Mutating a Helical Minibinder Against FliT

The target is the flagellar protein FliT from Gammaproteobacteria.

Target sequence: MNASTGWEPQIKQFRLLSMEMLELAQAGEWETVTEWEVKRRVLLDELFQAPLPVEFAPLLKDAVEITLANDAQVQELARTEMNKLSDKLRALRQGRRALSAYHDS

Starting binder sequence: MAKKKKKEPESEEEVQEFLRRIRRAFKRYAKKRILLLFRLNYLIILEKALKGGDDGEDAEEEARRFLEKAFKKIEEPE

Folding the sequences together gives this model.
């Protein structure tokens, strides 16, 4: 029953979470990025429970535009990191097999 | 009485339609992004365990259990 938590603080919190997610991704803190994504999704669902007053539409539009731009960067960073980890995991598994088999060939 | 930046007369209906489109698009992209993030965290868990000397099978089981829990949380209820 969040009859009136205040639209402006909630929209600003949504925007802040989006900006923080990009900073966390750039720092390599992927567990925290994932936690923030879940938190932001909950906040977005709460924001959409009631009709948005027209006076807050520009604020929400700005927050969404920033979020979409930031999320594109986060997604690219995540893909790059996944590729790096996949290569590392292949090397780790090859190394363990080579040691077991007394690599030779 | 021209006052402040005022949206057009049908802005309220346009705002609500805009919100519905944004929610639908964001939900679709968020689902894909959450899945990507879960897979990334799976790889991070596995790499840490393998570097720590853990048996790869135990580490993979733990990481797989994480994925199963995560997928259940994001499945749509029926």
């Amino acid at each position: 029953m969040n009859a009136s938590t205040g639209w402006e603080p909630q929209i600003k919190q949504f925007r802040l979470l989006s900006m923080e997610m990009l900073e966390l991704a750039q720092a390599g803190e992927w567990e925290t990025v994932t936690e923030w994504e879940v938190k932001r999704r909950v906040l977005l669902d709460e924001l959409f429970q009631a009709p948005l007053p027209v006076e807050f539409a520009p604020l929400l539009k700005d927050a969404v535009e920033i979020t979409l731009a930031n999320d594109a960067q986060v997604q690219e960073l995540a893909r790059t990191e996944m590729n790096k980890l996949s290569d590392k995991l292949r090397a780790l598994r090859q190394g363990r097999r080579a040691l077991s088999a007394y690599h030779d060939s | 009485m021209a006052k402040k930046k005022k949206k057009e007369p049908e802005s309220e209906e346009e705002v609500q339609e805009f919100l519905r489109r944004i929610r639908r698009a964001f939900k679709r992209y968020a689902k894909k992004r959450i899945l990507l993030l879960f897979r990334l965290n799976y790889l991070i868990i596995l790499e840490k365990a393998l570097k720590g000397g853990d048996d790869g099978e135990d580490a993979e089981e733990e990481a797989r259990r994480f994925l199963e829990k995560a997928f259940k949380k994001i499945e749509e209820p029926e």

All structures and binding effects described here are computed rather than measured.

In the first trial, with tyrosine in place of the binder's Arg23, lysine in place of Asn41 and isoleucine in place of Leu43, binding would probably be compromised. The original residues touch the target's Phe48, Trp30 and Leu85, respectively, among others. The variant cannot be placed reliably, so the cause is unclear and the parent sequence stands.

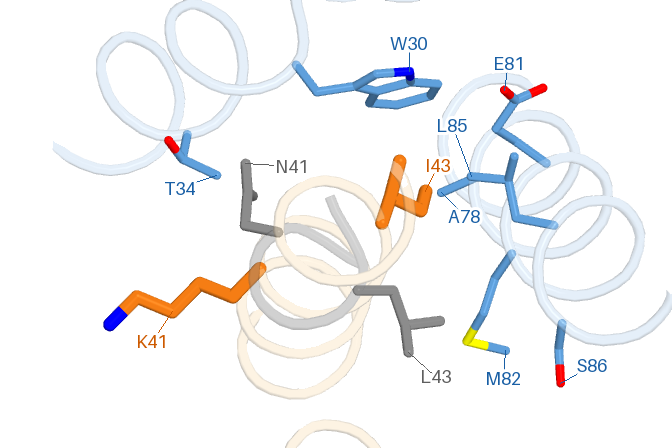
Lysine replacing Asn41 and isoleucine replacing Leu43, near target Trp30, Thr34, Met82 and Leu85, with old side chains gray, new ones orange and target residues blue. These views use one predicted model apiece and draw its polar contacts as dashes; the text goes by what most predictions agree on, which may be fewer bonds.

The prediction for tryptophan in place of Gln16, phenylalanine in place of Arg23 and tyrosine in place of Lys51 is a loss. Gln16 hydrogen-bonds to the backbone of target Leu52, which a bulky ring might disturb, but no dependable model of the complex emerges.

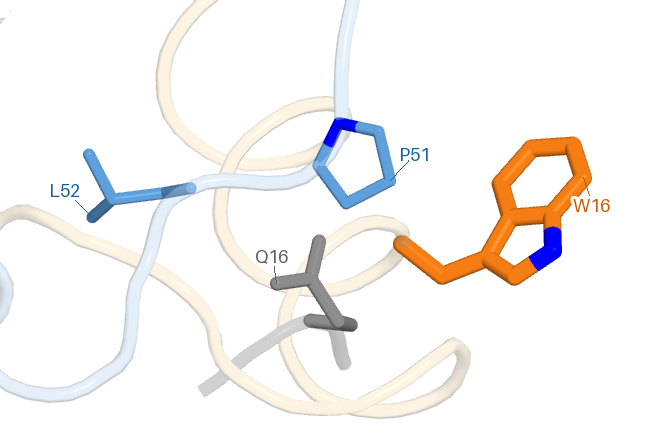
Tryptophan replacing Gln16, overlaid on the parent's pose beside target Pro51 and Leu52.

For modelled binding, valine in place of Ile22, serine in place of Ala30 and glutamine in place of Asn41 are together highly beneficial. Ala30 only grazes target Glu37, whereas serine's hydroxyl hydrogen-bonds to both Glu37 and Arg41. Val22 keeps target Val64 and adds Phe48. Gln41 rests against target Glu31, here without asparagine's hydrogen bonds. Serine's polar pairing is a plausible contributor, though not isolated. This variant becomes the parent sequence.

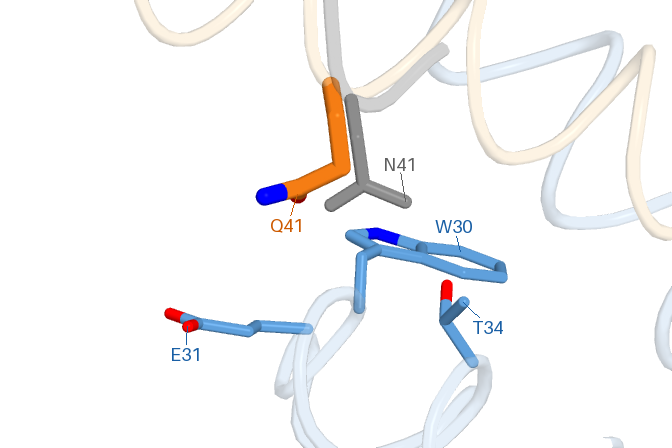
Glutamine replacing Asn41, with target Trp30, Glu31 and Thr34.

Taken together, aspartate in place of Glu8, valine in place of Ile34 and phenylalanine in place of Glu47 are predicted to disfavor binding strongly. In the parent, Ile34 touches target Glu37, Glu47 lies against Leu85 and Leu89, and Glu8 has no steady partner. The variant's position is too uncertain to reveal the cause.

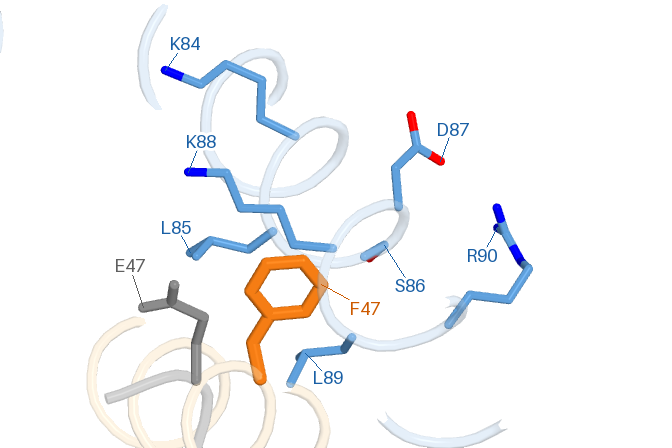
Phenylalanine replacing Glu47, overlaid on the parent's pose near target Leu85, Lys88 and Leu89.

With tyrosine alone in place of Arg23, the predicted grip is tighter than before. Arginine touches only target Phe48; tyrosine packs against Leu44 as well and hydrogen-bonds to Asp45. A ring tipped with a hydroxyl seems to suit this nonpolar patch with an acidic edge. The first trial's loss therefore probably reflects the accompanying mutations or the older background. Tyr23 is carried forward.

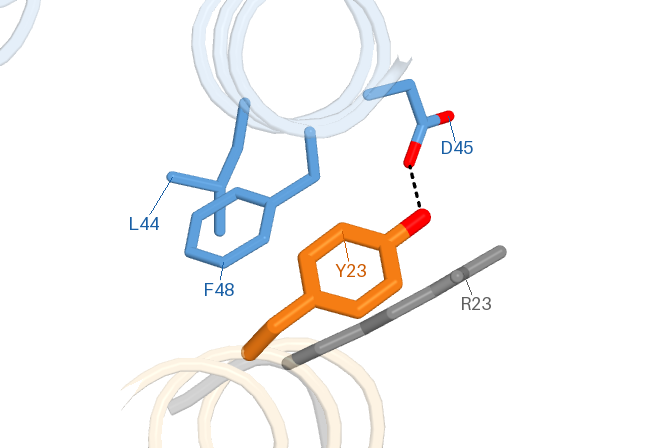
Tyrosine replacing Arg23, with target Leu44, Asp45 and Phe48.

The computed change in binding for isoleucine in place of Pro9, phenylalanine in place of Leu37 and glutamate in place of Gly56 is an increase. Phe37 keeps leucine's contacts with target Trp30, Val33 and Thr34 and also reaches Val74. Glu56 forms a new salt bridge with target Arg93, while position 9 stays clear of the interface. Fuller packing and charge pairing may both help, and all three mutations enter the parent sequence.

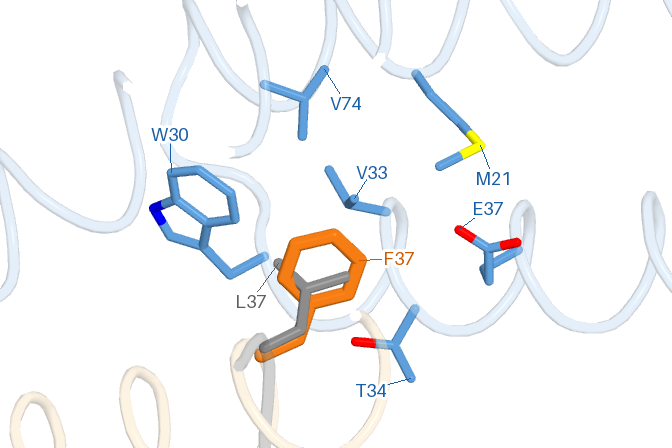
Phenylalanine replacing Leu37, with target Trp30, Val33, Thr34 and Val74.

With leucine in place of Lys5, arginine in place of Ile44 and proline in place of Asp55, binding would probably be about the same. Arg44 preserves contact with target Leu85 and adds a hydrogen bond to the Gly28 backbone, while the other positions make little or no contact. An extra bond need not bring a gain, and the mutations are not kept.

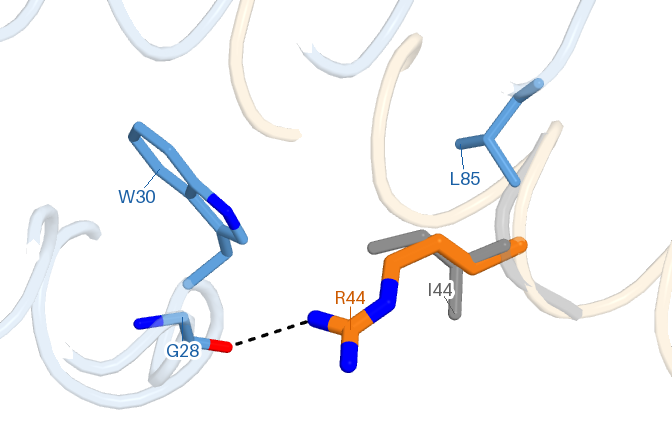
Arginine replacing Ile44, with target Gly28, Trp30 and Leu85.

The prediction for valine in place of Leu40 is essentially no change. Valine still meets target Trp30, Ala78, Glu81 and Met82, suggesting that a smaller nonpolar side chain suffices. Leucine stays.

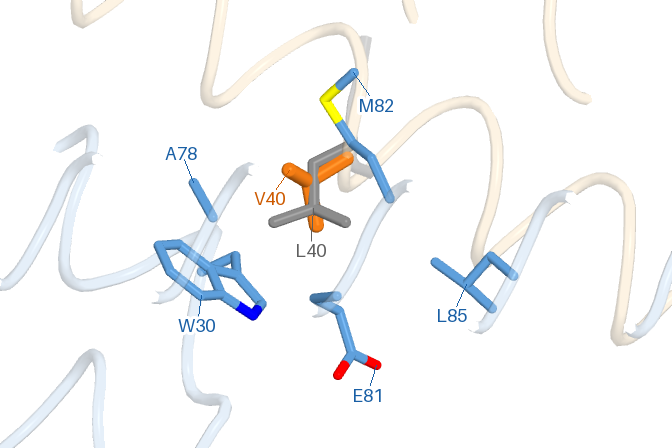
Valine replacing Leu40, with target Trp30, Ala78, Glu81 and Met82.

As far as modelled binding goes, tyrosine in place of Arg39 is neutral. Arginine leans on target Met82, whereas tyrosine finds no lasting partner, so that contact appears dispensable. The parent sequence is unchanged.

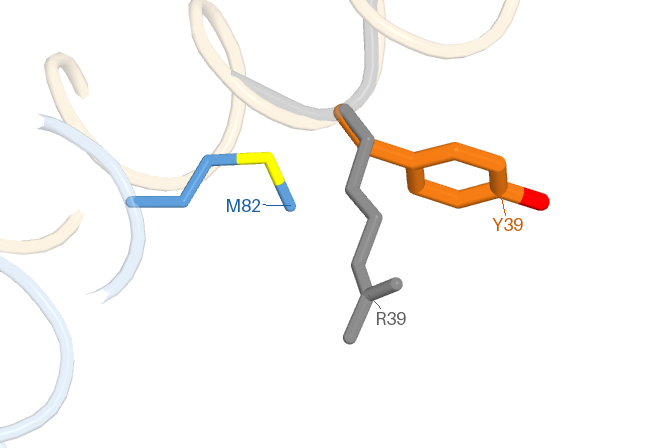
Tyrosine replacing Arg39, beside target Met82.

Together, arginine in place of Lys27, leucine in place of Ile34 and valine in place of Glu47 appear neutral in the prediction. Arg27 preserves the salt bridge to target Asp45, Leu34 keeps Glu37 and adds Arg41, and Val47 still touches Leu85, Lys88 and Leu89. The main contacts survive, but none of these mutations is adopted.

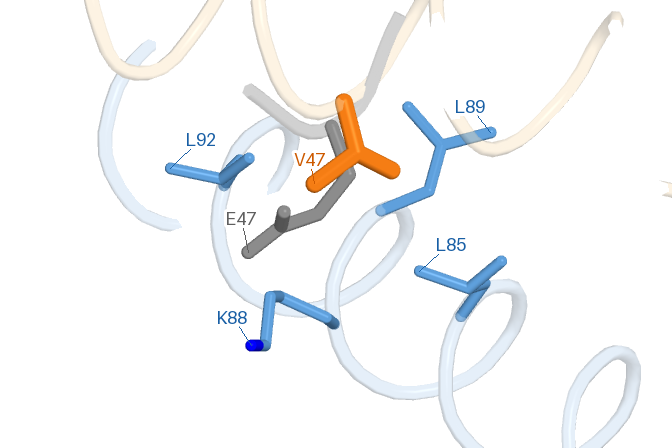
Valine replacing Glu47, with target Leu85, Lys88, Leu89 and Leu92.

With only valine in place of Glu47, the predicted grip is no tighter or looser than before. Valine loses target Lys88 but holds Leu85 and Leu89. Glutamate is retained, although its charge seems unnecessary.

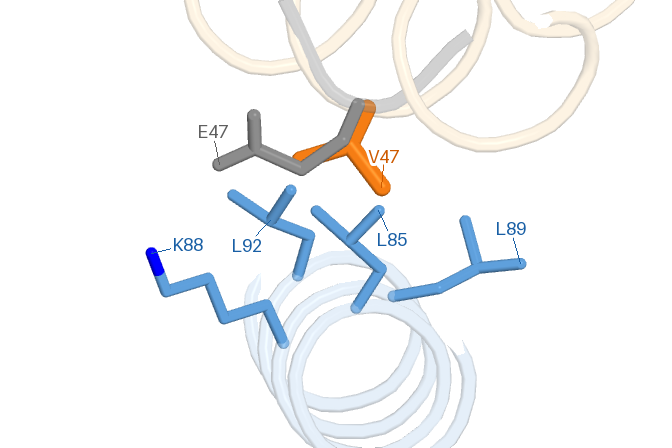
Valine as the sole mutation, replacing Glu47 near target Leu85, Lys88 and Leu89.

The computed change for arginine in place of Val15, tryptophan in place of Phe37 and asparagine in place of Leu40 is a large decrease. Val15 only brushes the target, but Phe37 and Leu40 both pack against its Trp30. Crowding or added polarity could spoil that patch, though without a trustworthy structure this remains conjecture.

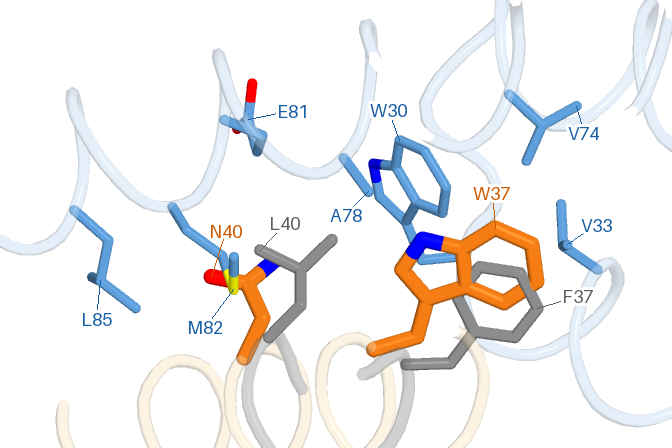
Tryptophan replacing Phe37 and asparagine replacing Leu40, near target Trp30, Val33, Val74 and Met82.

With tyrosine in place of Phe38, binding would probably be untouched. Either ring rests on target Thr34, and the hydroxyl finds no new partner. Phenylalanine stays.

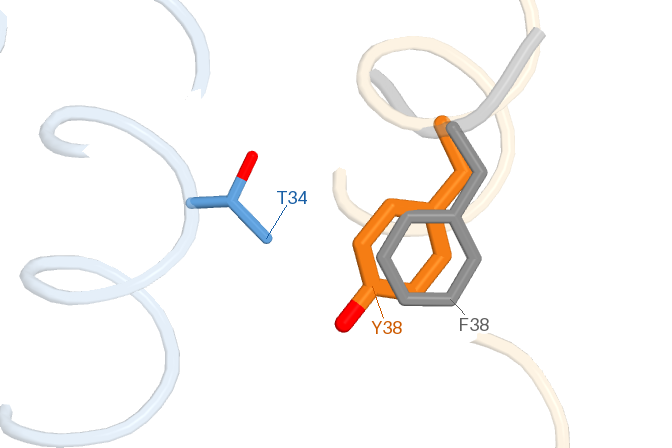
Tyrosine replacing Phe38, beside target Thr34.

The prediction for serine in place of Phe37 is a loss. Serine hydrogen-bonds to target Thr34 but gives up the ring's packing against Trp30, Val33, Thr34 and Val74. This single mutation suggests that a polar bond cannot substitute for filling the hydrophobic site.

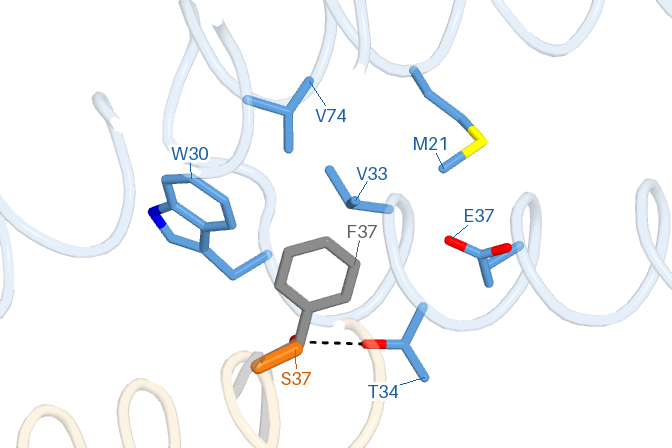
Serine replacing Phe37, with target Trp30, Val33, Thr34 and Val74.

For modelled binding, glycine in place of Glu60 is neutral. It removes a salt bridge to target Arg93, perhaps tolerably because the binder's Glu56 pairs with the same arginine. Glu60 remains in the parent sequence.

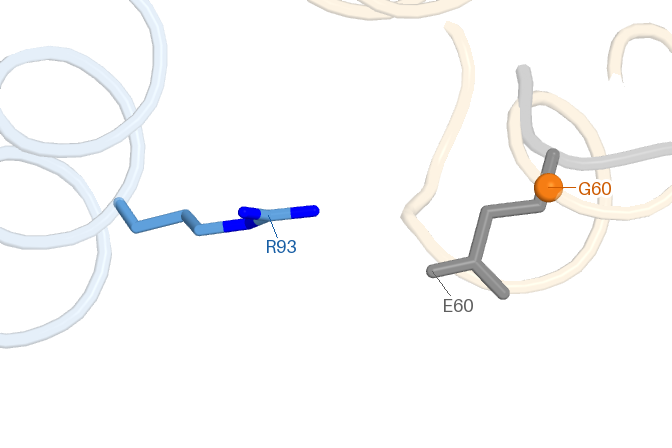
Glycine replacing Glu60, near target Arg93.

Taken on its own, methionine in place of Gln41 is predicted to leave binding much as it is. In the current parent, glutamine hydrogen-bonds to target Thr34 and the Glu31 backbone. Methionine forfeits these bonds but still packs against Trp30 and Glu31, which may be enough. It is not adopted.

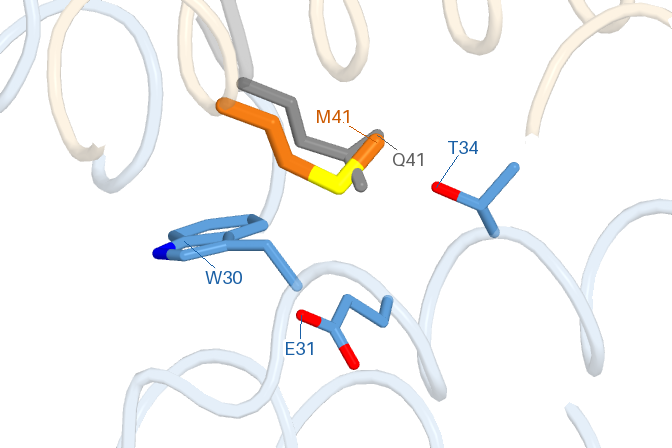
Methionine replacing Gln41, with target Trp30, Glu31 and Thr34.

With isoleucine in place of Arg39, the predicted grip is far looser than before. Isoleucine still touches target Met82, so the local contacts do not explain the result. Farther away, binder Phe26 loses target Arg41, and binder Leu50 loses its backbone hydrogen bond to Arg96. Since tyrosine is tolerated, isoleucine's branching close to the backbone may be unsettling the helix.

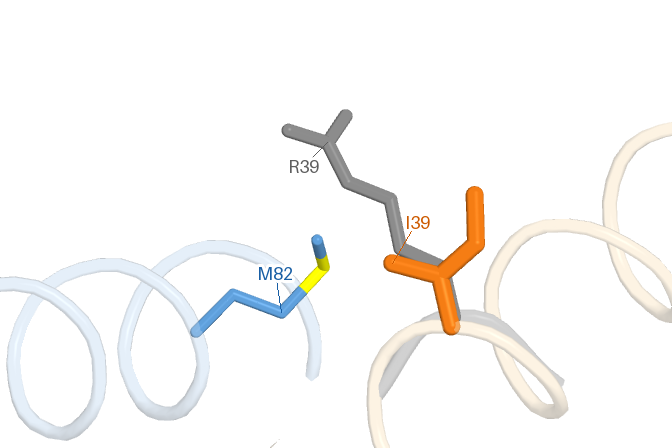
Isoleucine replacing Arg39, beside target Met82.

The computed change for arginine in place of Tyr23, glutamate in place of Arg33 and aspartate in place of Gln41 is a decrease. Arg23 gives up target Leu44 and Asp45. Arg33 forms salt bridges with target Glu37 and Asp71, whereas glutamate faces them with like charge, though it pairs with Arg40. Asp41 keeps only the bond to target Thr34. Repulsion and lost packing are both plausible causes.

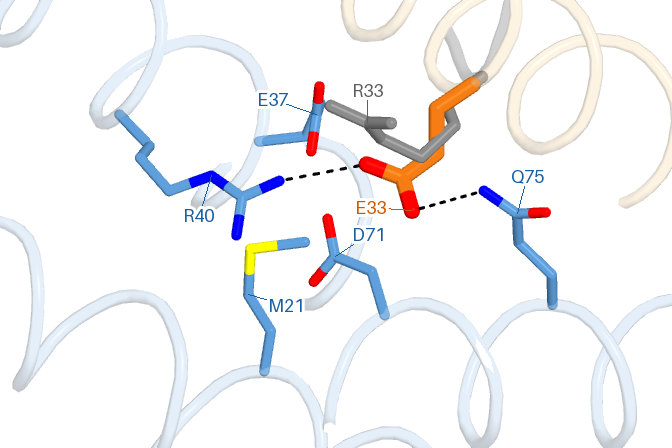
Glutamate replacing Arg33, with target Glu37, Arg40, Asp71 and Gln75.

With glutamine in place of Leu19, valine in place of Tyr23 and isoleucine in place of Leu40, binding would probably be little changed. Val23 retains only target Phe48, while Gln19 trades contact with Leu60 for Pro51 and hydrogen bonds to the Ala50 and Leu52 backbone. Ile40 keeps most of leucine's partners. Gains may offset losses, and the parent sequence stands.

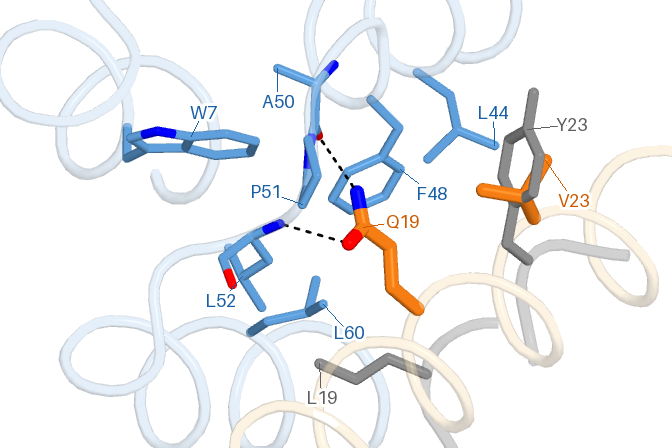
Glutamine replacing Leu19 and valine replacing Tyr23, with target Leu44, Phe48, Ala50, Leu52 and Leu60.

The best design is thus the one from the sixth trial, carrying Ile9, Val22, Tyr23, Ser30, Phe37, Gln41 and Glu56. Its interface is modelled with confidence, and it is predicted to bind far better than the starting sequence.

Final binder sequence: MAKKKKKEIESEEEVQEFLRRVYRAFKRYSKKRILLFFRLQYLIILEKALKGGDDEEDAEEEARRFLEKAFKKIEEPE

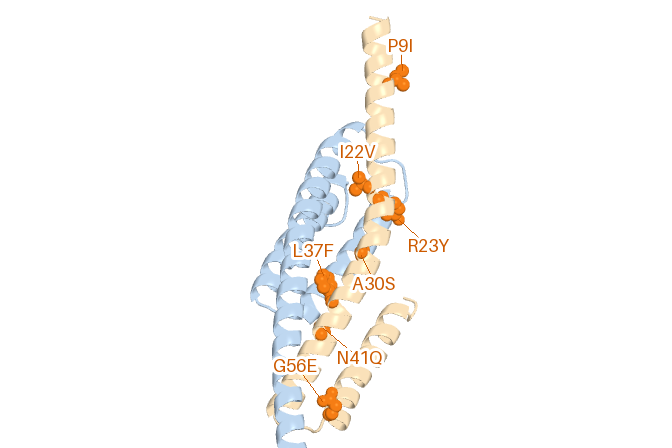
The final complex, with the target pale blue, the binder pale orange and side chains that differ from the start shown as orange spheres.

The predictions favor a long first helix that matches the target's alternating nonpolar and charged patches. Binder positions 19, 22, 23 and 26 cover the region around target Leu44, Phe48 and Val64, where tyrosine at 23 improves on arginine and also bonds to Asp45. Phenylalanine at 37 and a nonpolar residue at 40 cover the region around target Trp30, while binder Leu36, Leu43 and Leu46 continue the packing along target Met82, Leu85 and Leu89.

Between the patches, the favored design offers a positive residue at 27 to target Asp45, serine at 30 to Glu37 and Arg41, and arginine at 33 to Glu37 and Asp71. Glutamate on the second helix meets target Arg93. Binder positions 38, 41, 47 and 60 each tolerate some change.

The clearest things to avoid are a small polar residue at 37 and isoleucine at 39. A negative charge at 33, tryptophan at 37 and asparagine at 40 are also suspect, although each is predicted to weaken binding only as part of a group of mutations.